# Mutating a minibinder against a Pseudomonas DUF1652 domain-containing protein

Target sequence: MFLSALELRNIIESSFLPKRCQCTLSPDLHMTVKVFGDHETDRVDLVVTGIDAASLNGCREINDLIAELRYDLANPPDSQSSRPRIRAH

Starting binder: MTVEEVFEIIIRRGMDMDEDERFMEELMRENGYSSREKYLIIKMFIDYYQRKQEAAARRRRRRAAQ

Folding the sequences together gives this model.
């Protein structure tokens, strides 16, 4: 992938506008994405850690990540263990 | 060619995302774009496929609800 760390962060952060999004990338290529709430000064609506940025080496990989993050934002696995169990139907 | 013109060429000849991405990379290599221009083309490409996937998902959900 030709993208710099800054460019990758910009793509991910801009995908969540108008919500604030903070994407940080460590030197060992671990990425954390935080999406903040509209109304809160420091409330975080979604936090995903441990993303392997080295695997984001193509447009498909980036697109799949953003889609997964958007799904999680719409279906939050929030801090109160509200994550639904796998259902049999 | 402008970044918009390159993007239009890619989507007009579009097959699937993997083939379109390879085509985009070839066009960028052949045309010698700056880092900023490459970034803009890549961002347009990703935005396009996100919207396409979202529209398809919405259409499927609407049919299931009927």
């Amino acid at each position: 992938m030709f993208l710099s760390a800054l460019e990758l962060r910009n793509i991910i952060e801009s995908s969540f506008l108008p919500k604030r999004c903070q994407c940080t990338l460590s030197p060992d290529l671990h990425m954390t994405v935080k999406v903040f709430g509209d109304h809160e000064t420091d409330r975080v609506d979604l936090v995903v850690t441990g993303i392997d940025a080295a695997s984001l080496n193509g447009c498909r990989e980036i697109n799949d990540l953003i889609a997964e993050l958007r799904y999680d934002l719409a279906n939050p696995p929030d801090s109160q263990s509200s994550r639904p169990r796998i259902r049999a139907h | 060619m402008t970044v918009e013109e390159v993007f239009e060429i890619i989507i007009r000849r579009g097959m699937d995302m993997d083939e379109d991405e390879r085509f985009m990379e070839e066009l960028m290599r052949e045309n010698g774009y700056s880092s900023r221009e490459k970034y803009l083309i890549i961002k347009m490409f990703i935005d396009y496929y996100q919207r396409k996937q979202e529209a398809a998902a919405r259409r499927r959900r609407r049919r299931a609800a009927q």

All structures and binding effects described here are computed predictions, not measurements.

## D18E + I46M

Binder D18 (helix 2) forms a salt bridge with target R60, while I46 (helix 3) rests against target I11, C59 and I62. Is this mutant's predicted binding better, worse or tied?

Result: Worse. E18 keeps the bridge and M46 adds target N63, but binder Q53 loses its hydrogen bond to N63. Flexible methionine may fit less snugly than isoleucine, though either mutation could be responsible.

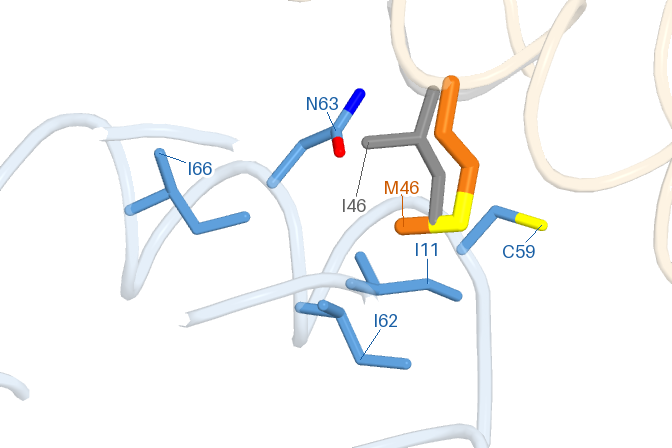
I46M near target I11, C59, I62 and N63, with the old side chain gray, the new one orange and target residues blue. Dashes in these pictures mark polar contacts in a single prediction; the text counts only contacts that most of the models share.

## Q53R

Binder Q53 (helix 3) hydrogen-bonds to target N63. What would you expect Q53R to do to binding strength, if anything?

Result: Strengthen it, the prediction says. R53 forms a salt bridge with target D64 and touches A67, so its length and positive charge probably explain the gain. This mutant becomes the parent sequence, on which subsequent mutants are built.

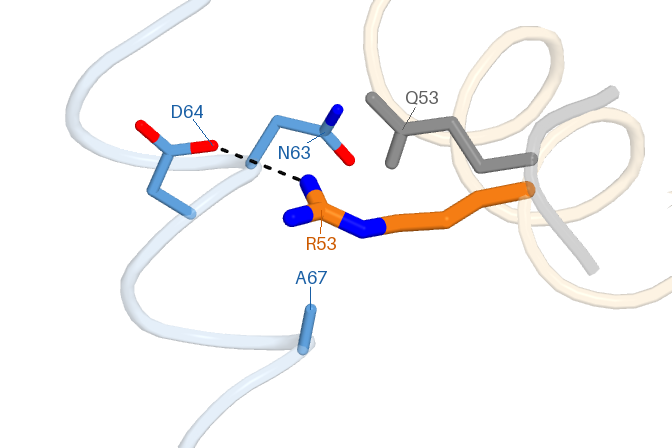
Q53R near target N63, D64 and A67.

## K43H + Q50L

In binder helix 3, K43 touches target I11, while Q50 touches I66 and hydrogen-bonds to N63 and R70. Can this mutant out-bind the parent sequence?

Result: Yes, it is predicted to, and both mutations carry forward. H43 keeps I11 and hydrogen-bonds to target S14. L50 gives up hydrogen bonds to lie against target N63, I66 and A67, and binder I46 and R53 now bond to N63. Leucine plausibly suits this largely nonpolar patch, but neither mutation is tested alone.

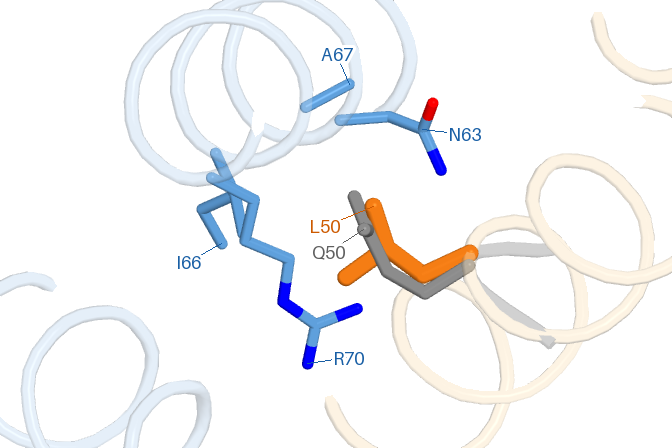
Q50L near target N63, I66, A67 and R70.

## E21I + Y39V

Binder E21 (helix 2) touches target C59 and hydrogen-bonds to its backbone; Y39 (helix 3) covers target E7 and I11. Does predicted binding get worse or better?

Result: Much worse. I21 touches target C59 and R60 but cannot make the side-chain hydrogen bond. Small V39 reaches only E7, and binder H43 loses target I11 and S14. Both substitutions probably loosen the fit.

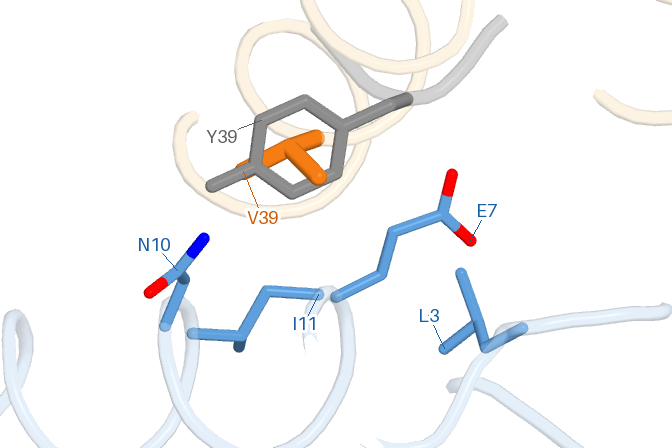
Y39V near target L3, E7, N10 and I11.

## D18Q + I46L

Binder D18 pairs with target R60, and I46 meets I11, C59 and I62, its backbone bonding to N63. Classify predicted binding as increased, decreased or unchanged.

Result: Sharply decreased. Neutral Q18 has no lasting contact with the target. L46 retains the nonpolar contacts but drops the backbone bond. The missing salt bridge is a plausible cause, though leucine's different branching may contribute.

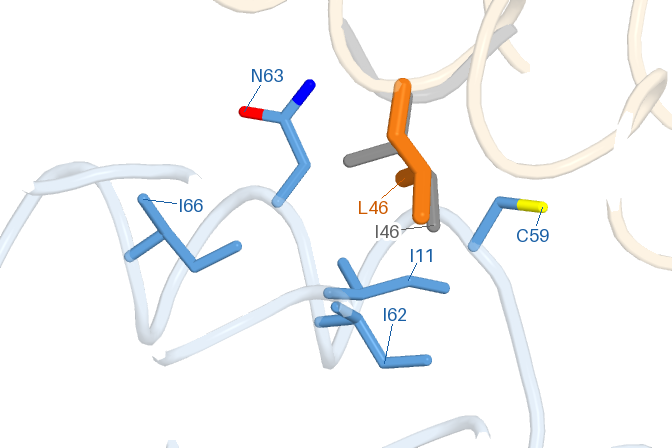
I46L near target I11, C59, I62 and N63.

## M17L + E21S

Binder M17 (helix 2) lies across target C59, R60 and N63, and E21 bonds to the C59 backbone. After these mutations, does the binder hold on more or less avidly?

Result: Far less avidly, the modelling suggests. L17 loses C59, and short S21 bonds to the R60 backbone instead. Binder E25 takes over the C59 bond but approaches the like-charged target E61, while H43 and I46 lose target I11. The binder seems to settle into a poorer position.

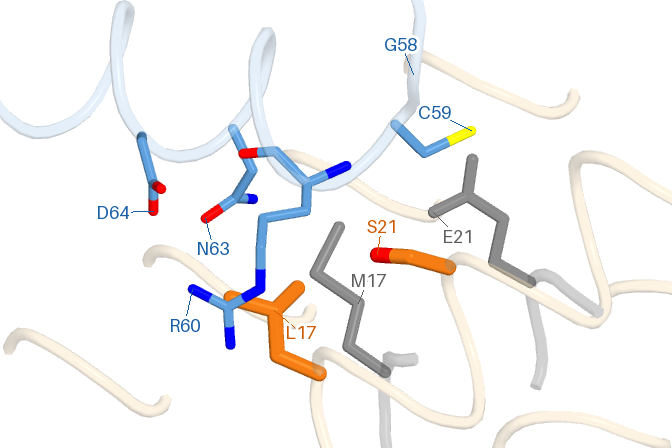
M17L + E21S near target C59, R60 and N63.

## E21D + L50F

Binder E21 bonds to the backbone of target C59, and L50 meets N63, I66 and A67. Tag the predicted outcome: better, worse or tie.

Result: Far worse, with no reliable placement of the binder. Aspartate may be too short for the bond, or phenylalanine too bulky for the patch, but no trustworthy contacts can settle this.

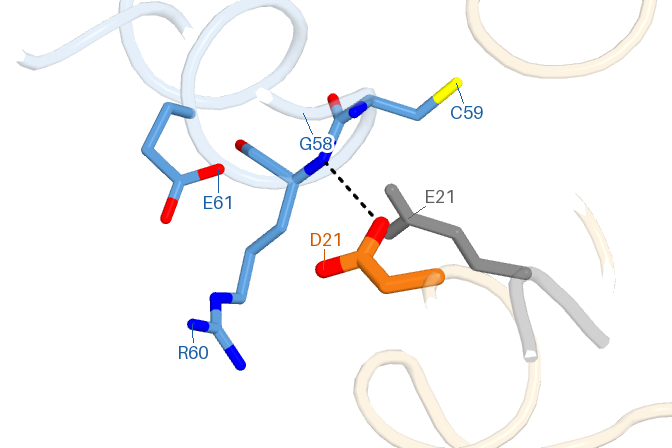
E21D near target G58, C59, R60 and E61.

## I10V + Y33F

Neither binder I10 (helix 1) nor Y33 (a loop) makes lasting contact with the target. What effect on binding strength would you expect?

Result: It is predicted to rise, and both mutations join the parent sequence. V10 and F33 also stay off the target, although binder I42 gains target C59. The contacts do little to explain the improvement; a change in the binder's internal packing is possible.

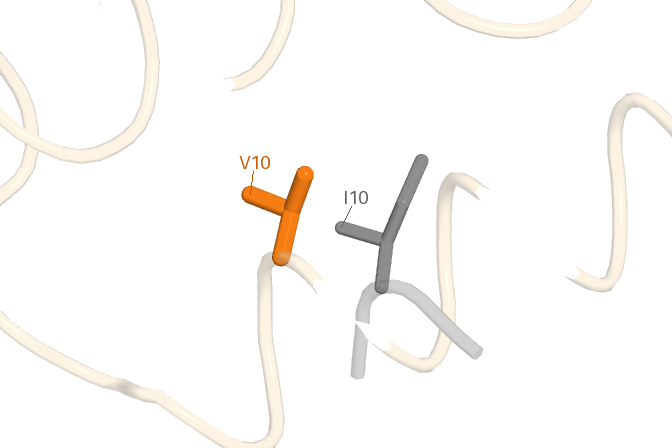
I10V, with no target residue close enough to draw.

## M17Q + D18T

Binder M17 spans target C59, R60 and N63, and D18 pairs with R60. Can this mutant bind more tightly than the parent sequence?

Result: No, its predicted binding falls far short. Q17 touches only R60, and T18 offers R60 a hydrogen bond in place of the salt bridge. Losing nonpolar coverage and charge pairing together is the likely cost.

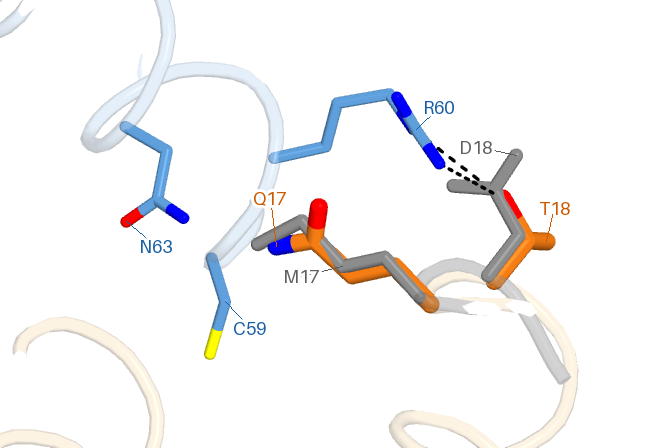
M17Q + D18T near target C59, R60 and N63.

## M17W + E21Y

Binder M17 and E21 both touch target C59, with E21 bonding to its backbone. Can you tell whether predicted binding gets worse or better?

Result: Worse, by a wide margin. W17 keeps methionine's partners and Y21 still touches C59, but the hydrogen bond disappears. That loss, or crowding by the aromatic rings, may be responsible.

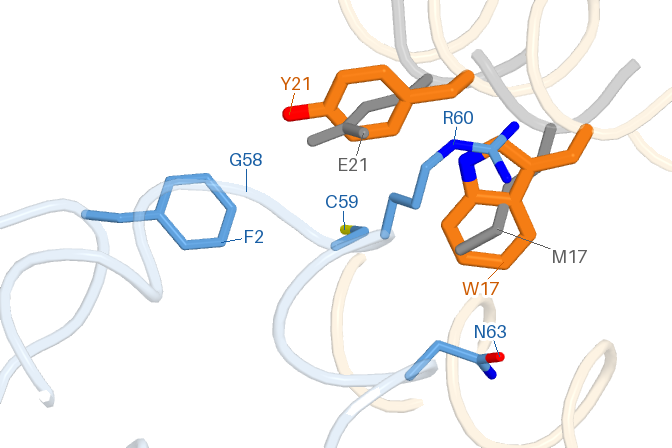
M17W + E21Y near target G58, C59, R60 and N63.

## D18Q + E21L

Binder D18 and E21 direct their acidic groups at target R60 and the C59 backbone, respectively. Is predicted binding increased, decreased or unchanged?

Result: Greatly decreased, and the binder's position becomes uncertain. Glutamine cannot form a salt bridge and leucine's side chain cannot hydrogen-bond, so helix 2 probably loses its polar anchors.

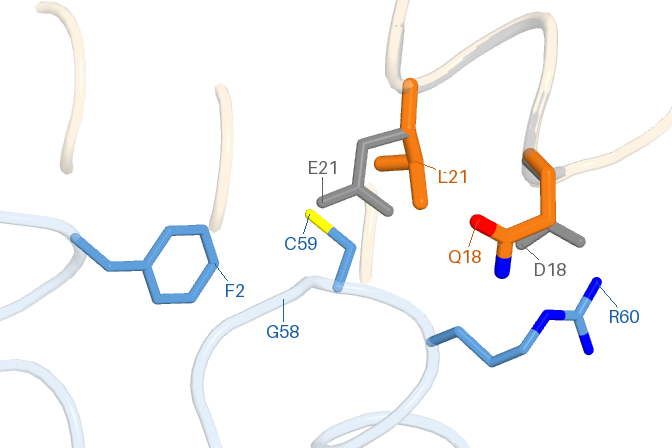
D18Q + E21L, laid onto the parent sequence's pose, near target G58, C59 and R60.

## M17I

Binder M17 rests on target C59, R60 and N63. After M17I, is binding more or less avid?

Result: Apparently neither; predicted binding is about the same, and M17 stays. I17 keeps the same partners, suggesting that another medium-sized nonpolar side chain can serve here.

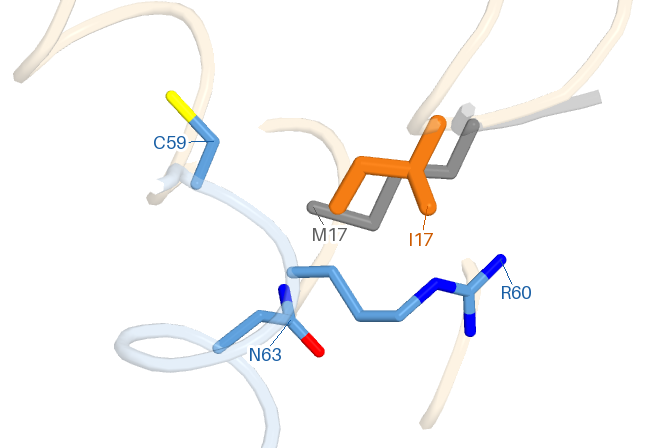
M17I near target C59, R60 and N63.

## D18I + I42W

Binder D18 pairs with target R60, and I42 (helix 3) nestles against F2, L3 and C59. Does the prediction come out better, worse or tied?

Result: Much worse, with no dependable bound arrangement. Isoleucine removes the charge facing R60 and tryptophan may overfill the space at 42, but both explanations are conjecture.

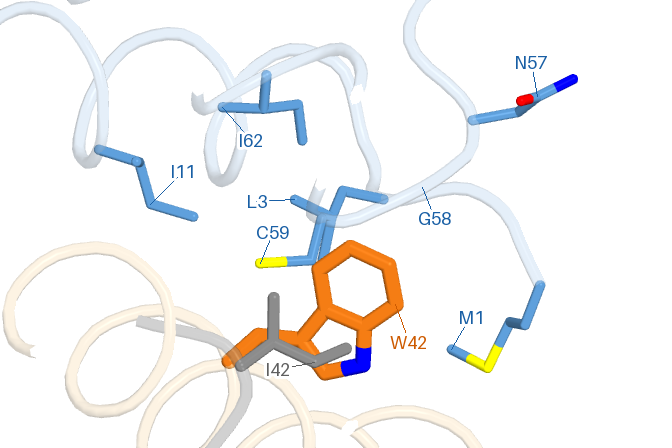
I42W near target L3, I11, C59 and I62.

## Y39F + Y49E

Binder Y39 covers target E7 and I11, while Y49 (helix 3) only grazes N63. What would you expect these mutations to do to binding?

Result: Little, according to the prediction, so neither is kept. F39 holds both partners and adds target N10, while E49 remains peripheral. The ring at 39 seems to matter more than its hydroxyl.

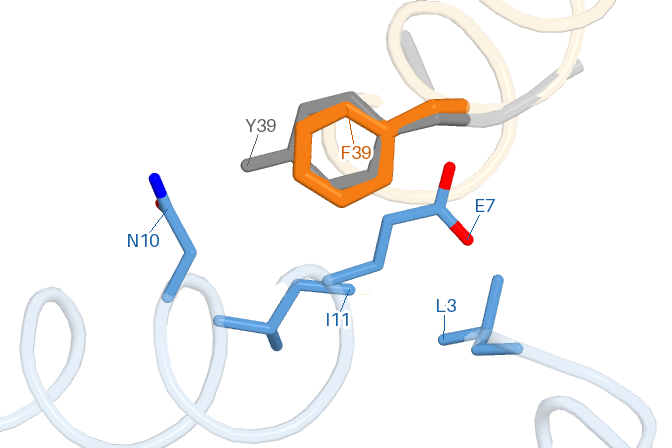
Y39F near target E7, N10 and I11.

## Y49H

Binder Y49 sits at the interface's edge, brushing target N63. Can Y49H out-bind the parent sequence?

Result: No, the prediction is roughly a tie, and Y49 stays. H49 makes equally faint contact, so this position probably contributes little.

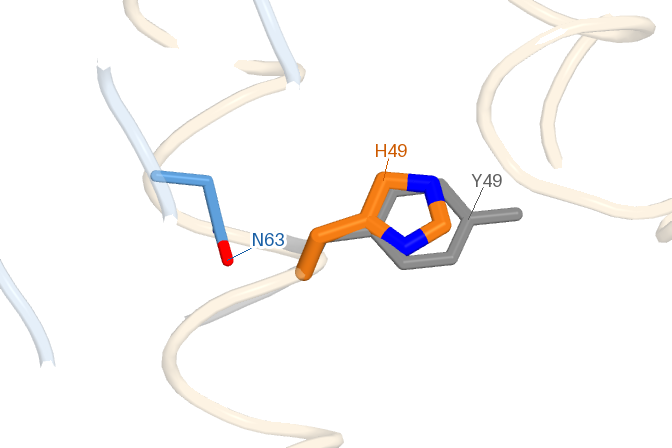
Y49H near target N63.

## Y49W + R53K

Binder Y49 skims target N63; R53 hydrogen-bonds to N63, pairs with D64 and touches A67. Does predicted binding worsen or improve?

Result: It worsens. W49 stays marginal. K53 keeps the hydrogen bond and salt bridge but loses A67 and approaches the positively charged target R60. Lysine is the likelier cause, since position 49 tolerates other substitutions, although tryptophan's bulk cannot be excluded.

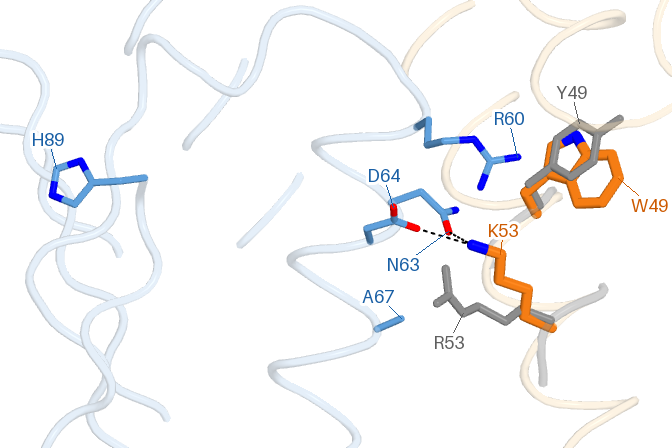
Y49W + R53K near target R60, N63, D64 and A67.

## R53I

Binder R53 engages target N63, D64 and A67. Classify the predicted effect of R53I: is binding increased, decreased or unchanged?

Result: Strongly decreased. I53 only brushes N63, and a new salt bridge between binder E54 and target R70 does not compensate. This single mutation supports the need for a long, polar side chain here, ideally a positive one.

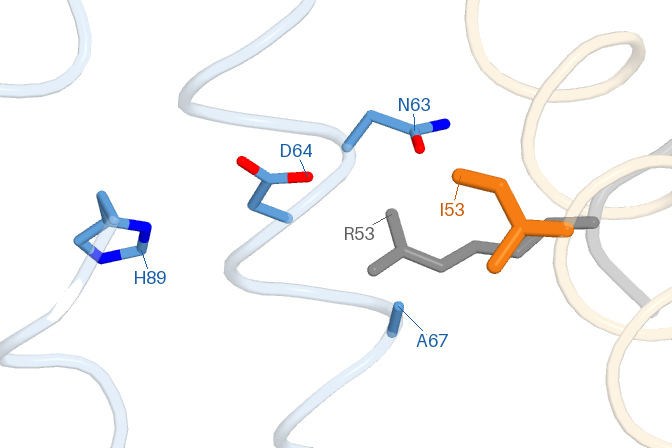
R53I near target N63, D64 and A67.

## E21I + I42L

Binder E21 bonds to the backbone of target C59, and I42 contacts F2, L3 and C59. Does this mutant bind more or less avidly?

Result: Far less avidly, in the prediction. I21 loses the hydrogen bond, L42 exchanges target F2 for M1, and binder M17, F45 and I46 all lose C59. The packing around C59 appears to unravel, though either mutation could trigger this.

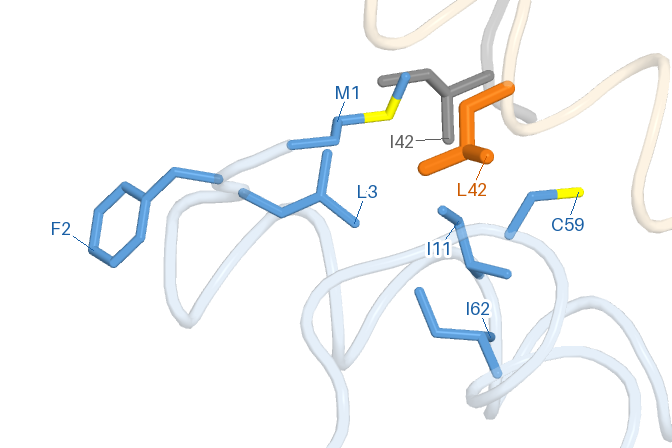
I42L near target M1, F2, L3 and C59.

## The final design

The best design carries I10V + Y33F + K43H + Q50L + Q53R. It is predicted to bind far better than the starting binder, with a confidently modelled interface.

Final sequence: MTVEEVFEIVIRRGMDMDEDERFMEELMRENGFSSREKYLIIHMFIDYYLRKREAAARRRRRRAAQ

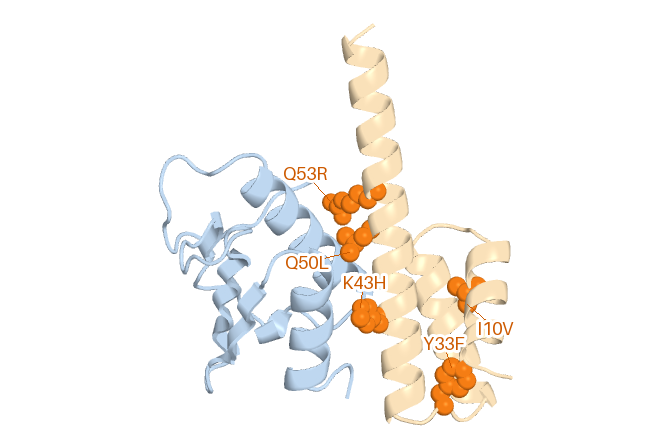
The final complex, with the target pale blue, the binder pale orange and side chains that differ from the start as orange spheres.

## What this target wants

The predictions favor nonpolar binder side chains around target C59 and I11: methionine or isoleucine at 17, an aromatic ring at 39, isoleucine at 42 and 46, and the untested F45. H43, facing target I11 and S14, and L50, against I66 and A67, are favored as a pair.

They also favor polar anchors: binder D18 for target R60, E21 for the C59 backbone, and R53 for N63 and D64. Arginine at 53 has the clearest support, since the other anchors change only alongside a second mutation. Position 49 looks tolerant, and V10 with F33 appears to help indirectly.

The predictions argue against neutralizing 18, replacing E21, shrinking 39 or making 53 nonpolar. Bulky rings at 17, 42 or 50 also look risky, though each is tried only in a double mutant.